Scientist: The target is a HEPN domain-containing protein from Morganellaceae: MADFYLQLRTNSMTLKNLETHEEYTAEGEFSSSRLIIGDFYVAQSLLVQLIDAMKLNVRLPLTTHHRIVIQALEKNEGGLSPVEVRLLEEITVAAFNHKLKKVIVSHDELPMPQRQAEELLENN

The starting binder is an antibody Fv, numbered sequentially along each chain: VH: EVQLVQSGAEVKKPGESLKISCKGSGYTFSIILLGWVRQMPGKGLEWMGIIQLISGGTRYSPSFQGQVTISADKSITTAYLQWSSLKASDTAMYYCARGLLGLYFEYWGQGTLVTVSS VL: DIVMTQTPLSSPVTLGQPASISCRSSQSLMFLSNRYKLSWLQQRPGQPPRLLIYDSYNRASGVPDRFSGSGAGTDFTLKISRVEAEDVGVYYCMQSLQQTKTFGGGTKVEIK

In silico complex, binder last:
Amino acid sequence: MADFYLQLRTNSMTLKNLETHEEYTAEGEFSSSRLIIGDFYVAQSLLVQLIDAMKLNVRLPLTTHHRIVIQALEKNEGGLSPVEVRLLEEITVAAFNHKLKKVIVSHDELPMPQRQAEELLENN
Amino acid sequence: EVQLVQSGAEVKKPGESLKISCKGSGYTFSIILLGWVRQMPGKGLEWMGIIQLISGGTRYSPSFQGQVTISADKSITTAYLQWSSLKASDTAMYYCARGLLGLYFEYWGQGTLVTVSS
Amino acid sequence: DIVMTQTPLSSPVTLGQPASISCRSSQSLMFLSNRYKLSWLQQRPGQPPRLLIYDSYNRASGVPDRFSGSGAGTDFTLKISRVEAEDVGVYYCMQSLQQTKTFGGGTKVEIK
């Protein structure tokens, strides 16, 4: 089990392993003019690429279940709506092949320090 | 209000091609996943596949992969279901449906009856 | 593919009495801790299907509160507390845990 932090910016996503400090960034046309996620399948595909780059092997039957905090750092003025939260959860769970036991969507506008991200996963 | 309006009933012969449509309207659709569902006469519902209108990305049920083509024209918010060569066993009611991410099928079209007979 | 099995196949019910429909999946439909990707649809005679319940428990917009969903894991139930004439039709469960969606075979509710 490992803890992850996914940051979304316009057409860019970064997946960080909070224990090893390994991180990867991918870019693709998944945002729209108003929405951080405008294209579900492009966003899911990019996250799959990041997961594969980390060699998490989530498609193997016995792979451990992980925890992740997700944050939209752009196109989030005033916080994310319930629909946007659900969208991020669905994309992320699908990309991890359901190998997640905890998913937290942060409404904070600024990037979180690693300790803050770990505290969200521990206390929720 | 979300509406899904499908093209009219079709009567065809085996071997003919066919393309039926599902046009969405309403204001909530920058992320639109439209699904197709078959209902053979007197039978239950079968999920055929889905398409994201913006990207054209598709997912098919294994039973329908290679049997039909799902496509879209995003400029008119329309999805299509197409056969290159109809069989009598394609006689059925075909529904389009939509929901958030294609997960719930919250909105349904009125159905398109396709009859394939000699 | 996840197989969905519904019982009974037919449920004749007296007006005003309860009805209960069961759905069993071939594997768990759990999404995260407490959400199950199980939906209930109603198809009245001659009409398209209509969403009643999503995520096992949640009523869709405009669905009367006499409809309720319950269940967890692989076993799910749709209940109609007091059957009305408009409730005649076929009810389907559907899983949406996997990208390939699958339906149950349907349960016909009729007035006796």

Where do they meet?

Colleague: All the structures and outcomes here are model predictions, and none is a measurement. The heavy chain covers the target's Leu35 to Tyr41 stretch and reaches a helix carrying Arg86, Glu89 and Glu90. Light Asp55, Arg35 and Lys37 form salt bridges with those three, respectively, while light Phe31 and Leu32 rest on target Val93.

Scientist: What does heavy S55F do in the first round?

Colleague: It ranks higher than the start and becomes the incumbent, the design that subsequent mutations build on. This CDR-H2 serine only grazes target Asp39, whereas phenylalanine lies against both Gly38 and Asp39. Covering that loop seems to outweigh the loss of hydrogen bonds from heavy Gln52 to target Gly38 and from heavy Tyr104 to target Arg86.

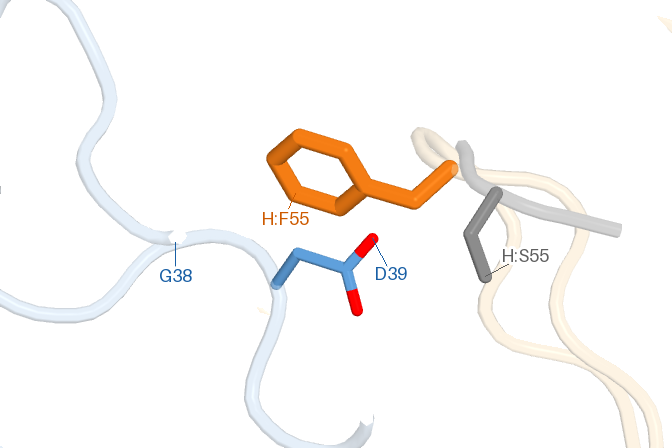
Heavy S55F is shown with the old side chain in gray, the new in orange, and target Gly38 and Asp39 in blue. These views use one predicted model apiece and draw its polar contacts as dashes; the text follows the consensus of the predictions, so the two can differ.

Scientist: And heavy R59Y, in the same loop?

Colleague: Predicted binding is much weaker. Arginine lies against target Tyr41, and with tyrosine the model cannot place the binder confidently. A flexible, positive side chain may suit that ring better than a rigid aromatic does.

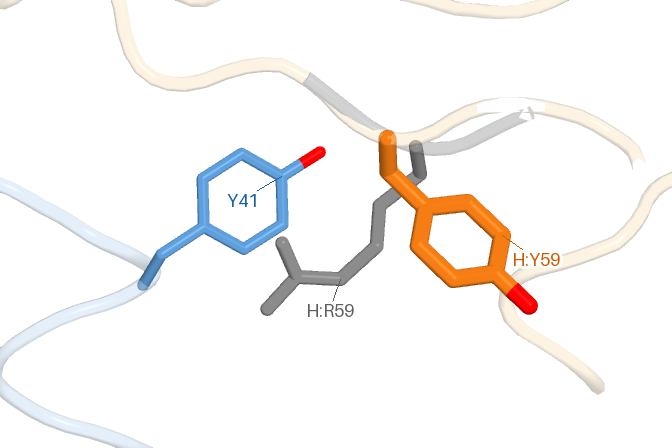
Heavy R59Y is shown with target Tyr41.

Scientist: How does light Q99Y fare?

Colleague: It ranks lower than the incumbent. The CDR-L3 glutamine only brushes target Gln44, while tyrosine hydrogen-bonds to it and meets Phe40 and Tyr41. Heavy Gln52 also trades its bond to target Asp39 for one to the Gly38 backbone. These contacts don't explain the drop.

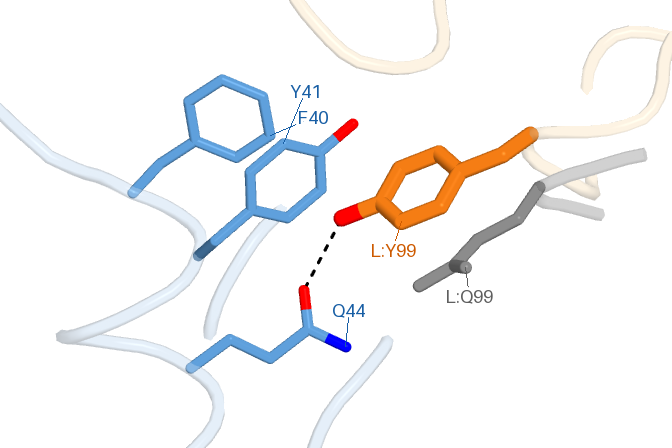
Light Q99Y appears with target Phe40, Tyr41 and Gln44.

Scientist: What about light Q98F, next door?

Colleague: Computed binding goes up sharply, making this the incumbent. Glutamine has no lasting contact here, but phenylalanine settles against target His98, and light Arg35 gains packing with target Arg86. Pairing an aromatic ring with the histidine plausibly puts an idle position to work.

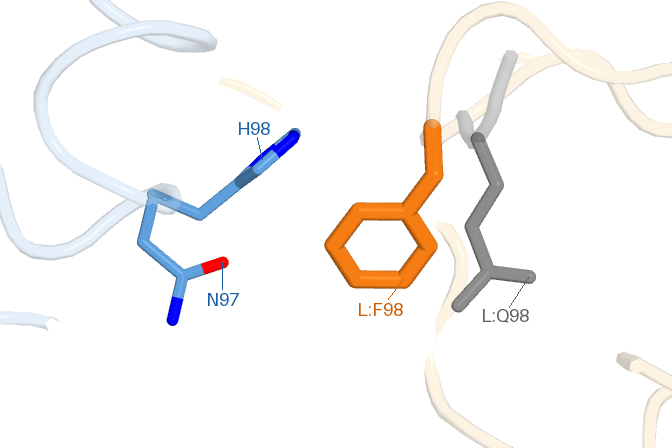
Light Q98F is drawn with target Asn97 and His98.

Scientist: What happens with heavy Q52Y?

Colleague: It is a far poorer predicted binder. In the incumbent, this CDR-H2 glutamine hydrogen-bonds to target Asp39 and the Phe40 backbone, and nestles against Phe40 and Tyr41. Tyrosine yields no reliable binding arrangement, perhaps because its bulky ring cannot reproduce the amide's bonds.

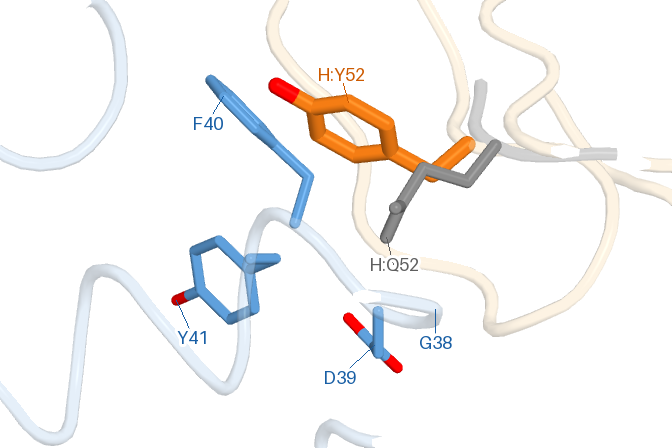
Heavy Q52Y is shown with target Gly38, Asp39, Phe40 and Tyr41.

Scientist: And heavy L103P, in CDR-H3?

Colleague: That is inferior by the score. Leucine leans on target Arg86 and Glu90, while proline holds no steady contact. Heavy Leu100 also loses target Val83, and light Arg35 loses its packing with Arg86. Proline probably lacks the reach, and may reshape the loop.

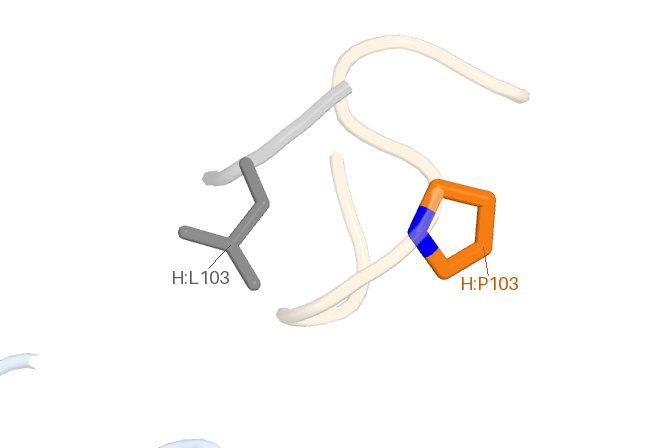
Heavy L103P is shown with the old binder laid onto the new pose.

Scientist: What if heavy position 55 changes again, with F55D?

Colleague: Computed binding goes down steeply, so phenylalanine stays. Its ring covers target Gly38 and Asp39, whereas aspartate leaves the binder's placement uncertain. Losing that cover and bringing a negative charge near Asp39 could both contribute.

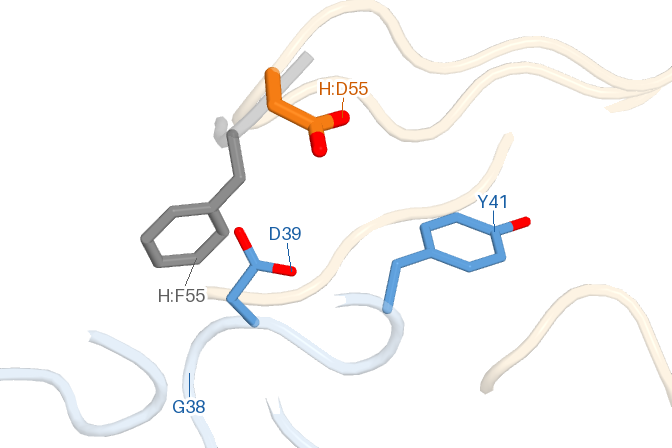
Heavy F55D appears with target Gly38, Asp39 and Tyr41.

Scientist: How does the round with heavy G57Q go?

Colleague: It ranks far lower. This CDR-H2 glycine just skims target Tyr41, and the glutamine variant has no dependable modelled complex. There may be little room for a side chain, or the loop may need a backbone shape that favors glycine.

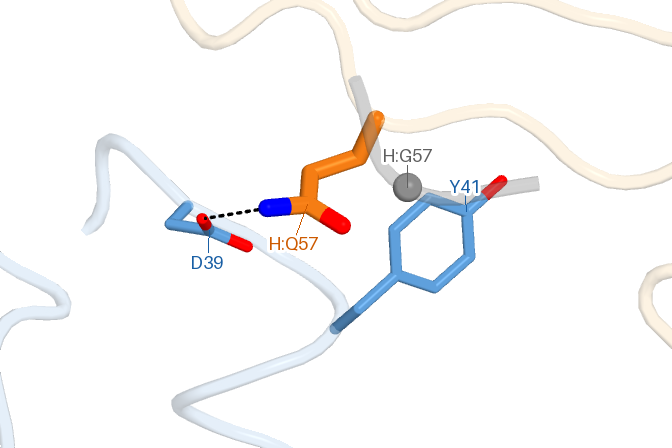
Heavy G57Q is drawn with target Asp39 and Tyr41.

Scientist: What does heavy I50Y do?

Colleague: Predicted binding is weaker. This CDR-H2 position swaps a faint touch on target Tyr41 for one on Phe40. Meanwhile, heavy Ile31, Gln52 and Leu101 lose their packing with target Leu35, Tyr41 and Leu87, respectively. The larger ring seems to unsettle the surrounding interface while adding little.

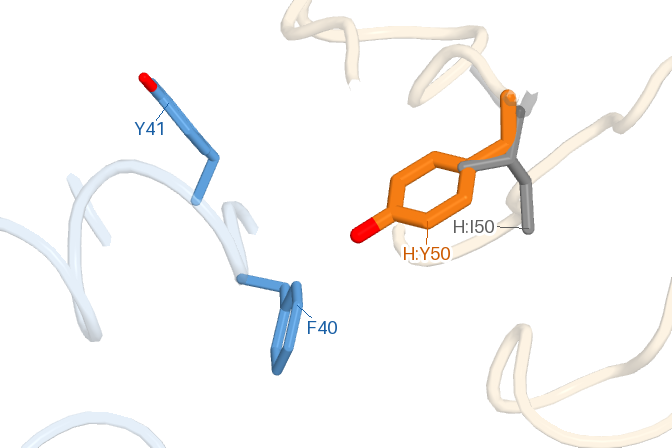
Heavy I50Y is shown with target Phe40 and Tyr41.

Scientist: Back in CDR-H3, what about heavy L103W?

Colleague: It ranks about level, and the incumbent keeps leucine. Both side chains lie against target Arg86 and Glu90. Taken with proline, this suggests that reaching the helix helps, but extra bulk adds nothing.

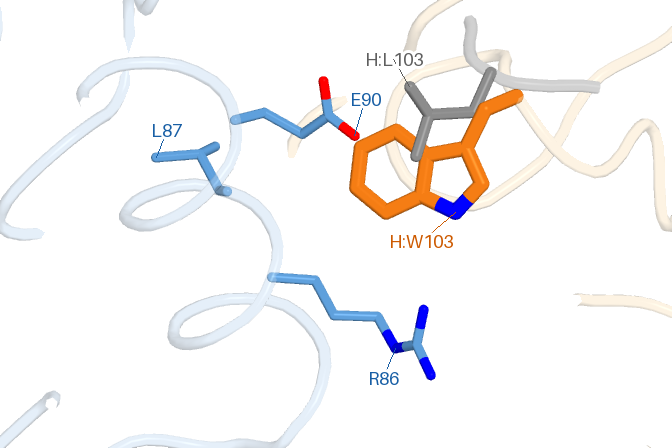
Heavy L103W appears with target Arg86, Leu87 and Glu90.

Scientist: And heavy T58V?

Colleague: Computed binding is essentially unchanged, so threonine stays. It scarcely reaches target Tyr41 from CDR-H2, and the similarly sized valine makes no persistent contact. The hydroxyl apparently matters little to the interface.

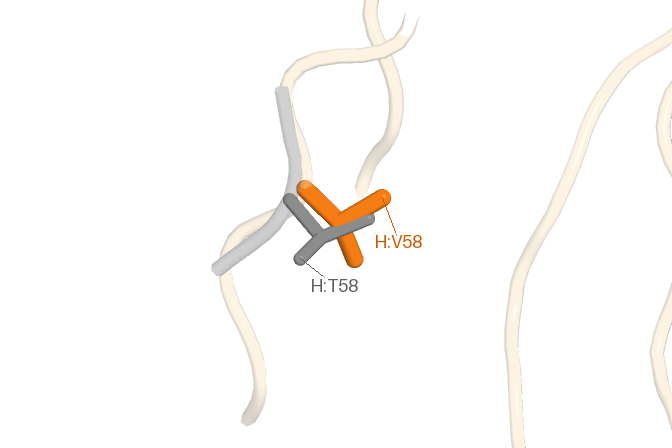
Heavy T58V is shown with no target residue close enough to draw.

Scientist: What comes of heavy L33F, in CDR-H1?

Colleague: It is superior by the score and becomes the incumbent. Leucine only grazes target Tyr41, while phenylalanine engages both Phe40 and Tyr41, likely a better fit for that aromatic pair. Heavy Gln52 gives up its packing on those rings and its bond to target Asp39, but regains the hydrogen bond to the Gly38 backbone.

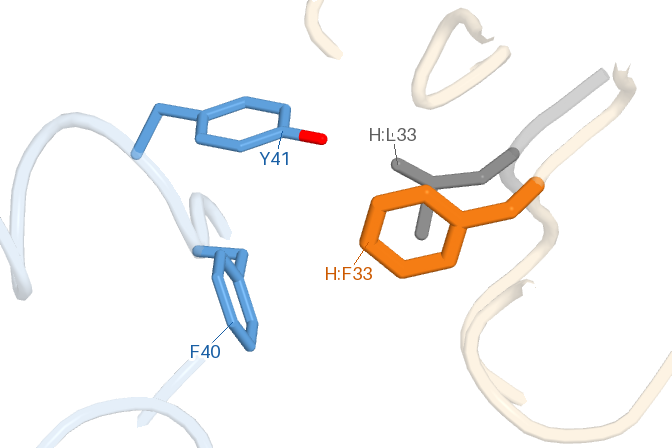
Heavy L33F is drawn with target Phe40 and Tyr41.

Scientist: And light S33P, in CDR-L1?

Colleague: Predicted binding is stronger, and the mutation is carried forward. Serine has no stable partner, whereas proline rests against target Lys101. Light Leu32 shifts from target Glu89 to Leu100, and light Gln99 picks up target Phe40, though heavy Leu103 and light Arg35 stop packing against Arg86. Proline may offer a nonpolar surface to the lysine's carbon chain while steadying the loop.

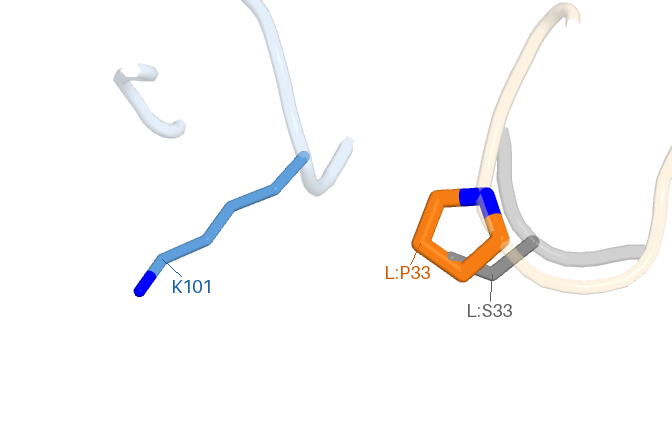
Light S33P is shown with target Lys101.

Scientist: How does heavy Q52V compare?

Colleague: It is far inferior by the score. Glutamine hydrogen-bonds to the target backbone at Gly38 and Phe40, while valine merely sits against Tyr41. Heavy Phe33 also loses Tyr41, and light Gln99 loses target Phe40 and Gln44. With both tyrosine and valine ranking so low, the amide's bonds look important.

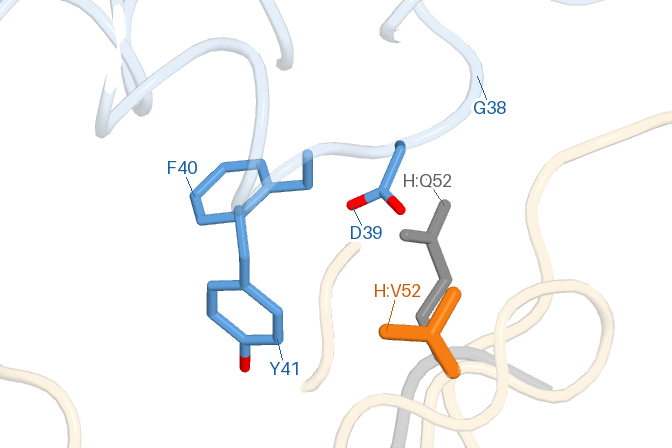
Heavy Q52V appears with target Gly38, Asp39, Phe40 and Tyr41.

Scientist: What about light Q99M?

Colleague: It is a poorer predicted binder than the incumbent. Glutamine now touches target Phe40 and hydrogen-bonds to Gln44. Methionine contacts Phe40 and Tyr41 but drops that bond, and heavy Ile31 loses target Leu35. Since tyrosine bonds to Gln44 and still ranks lower, glutamine's size and shape may matter along with its polarity.

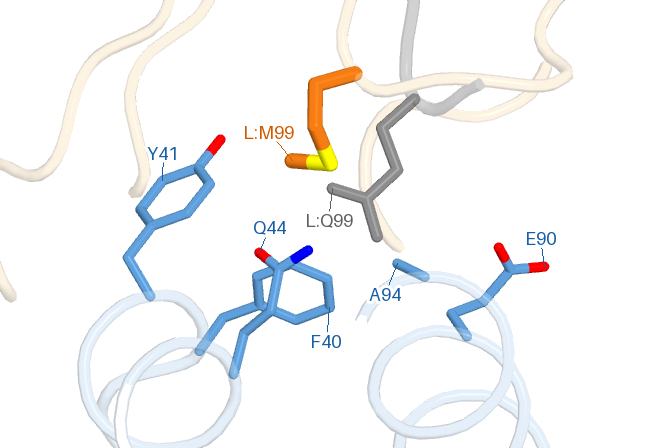
Light Q99M is drawn with target Phe40, Tyr41, Gln44, Glu90 and Ala94.

Scientist: Which design ranks highest overall?

Colleague: The one with heavy L33F/S55F and light S33P/Q98F. It ranks far higher than the start, and its interface is predicted with confidence. Its sequence is: VH: EVQLVQSGAEVKKPGESLKISCKGSGYTFSIIFLGWVRQMPGKGLEWMGIIQLIFGGTRYSPSFQGQVTISADKSITTAYLQWSSLKASDTAMYYCARGLLGLYFEYWGQGTLVTVSS VL: DIVMTQTPLSSPVTLGQPASISCRSSQSLMFLPNRYKLSWLQQRPGQPPRLLIYDSYNRASGVPDRFSGSGAGTDFTLKISRVEAEDVGVYYCMQSLFQTKTFGGGTKVEIK

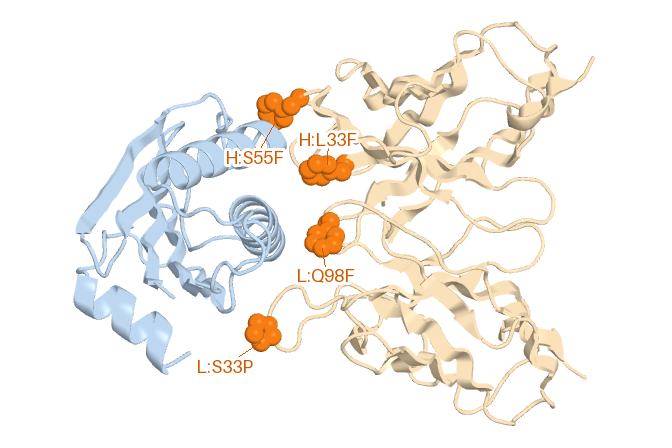
The whole final complex is shown with the target in pale blue, the binder in pale orange, and side chains that differ from the start as orange spheres.

Scientist: So what does this target want from a binder?

Colleague: The predictions favor phenylalanine at three positions: light 98 against target His98, which gives the largest gain, heavy 55 over target Gly38 and Asp39, and heavy 33 against target Phe40 and Tyr41. They also favor light Pro33 beside target Lys101.

They favor keeping heavy Gln52 for its bonds to the target backbone, light Gln99 by target Gln44, and heavy Arg59 and Gly57 near target Tyr41. The light chain's salt bridges and its nonpolar cover over target Val93 persist, although no round tests those residues directly.

The changes to avoid are an acid at heavy 55, tyrosine at heavy 50 or 59, glutamine at heavy 57, proline at heavy 103, and trading heavy Gln52 or light Gln99 for aromatic or nonpolar side chains. Added contact alone does not ensure stronger predicted binding.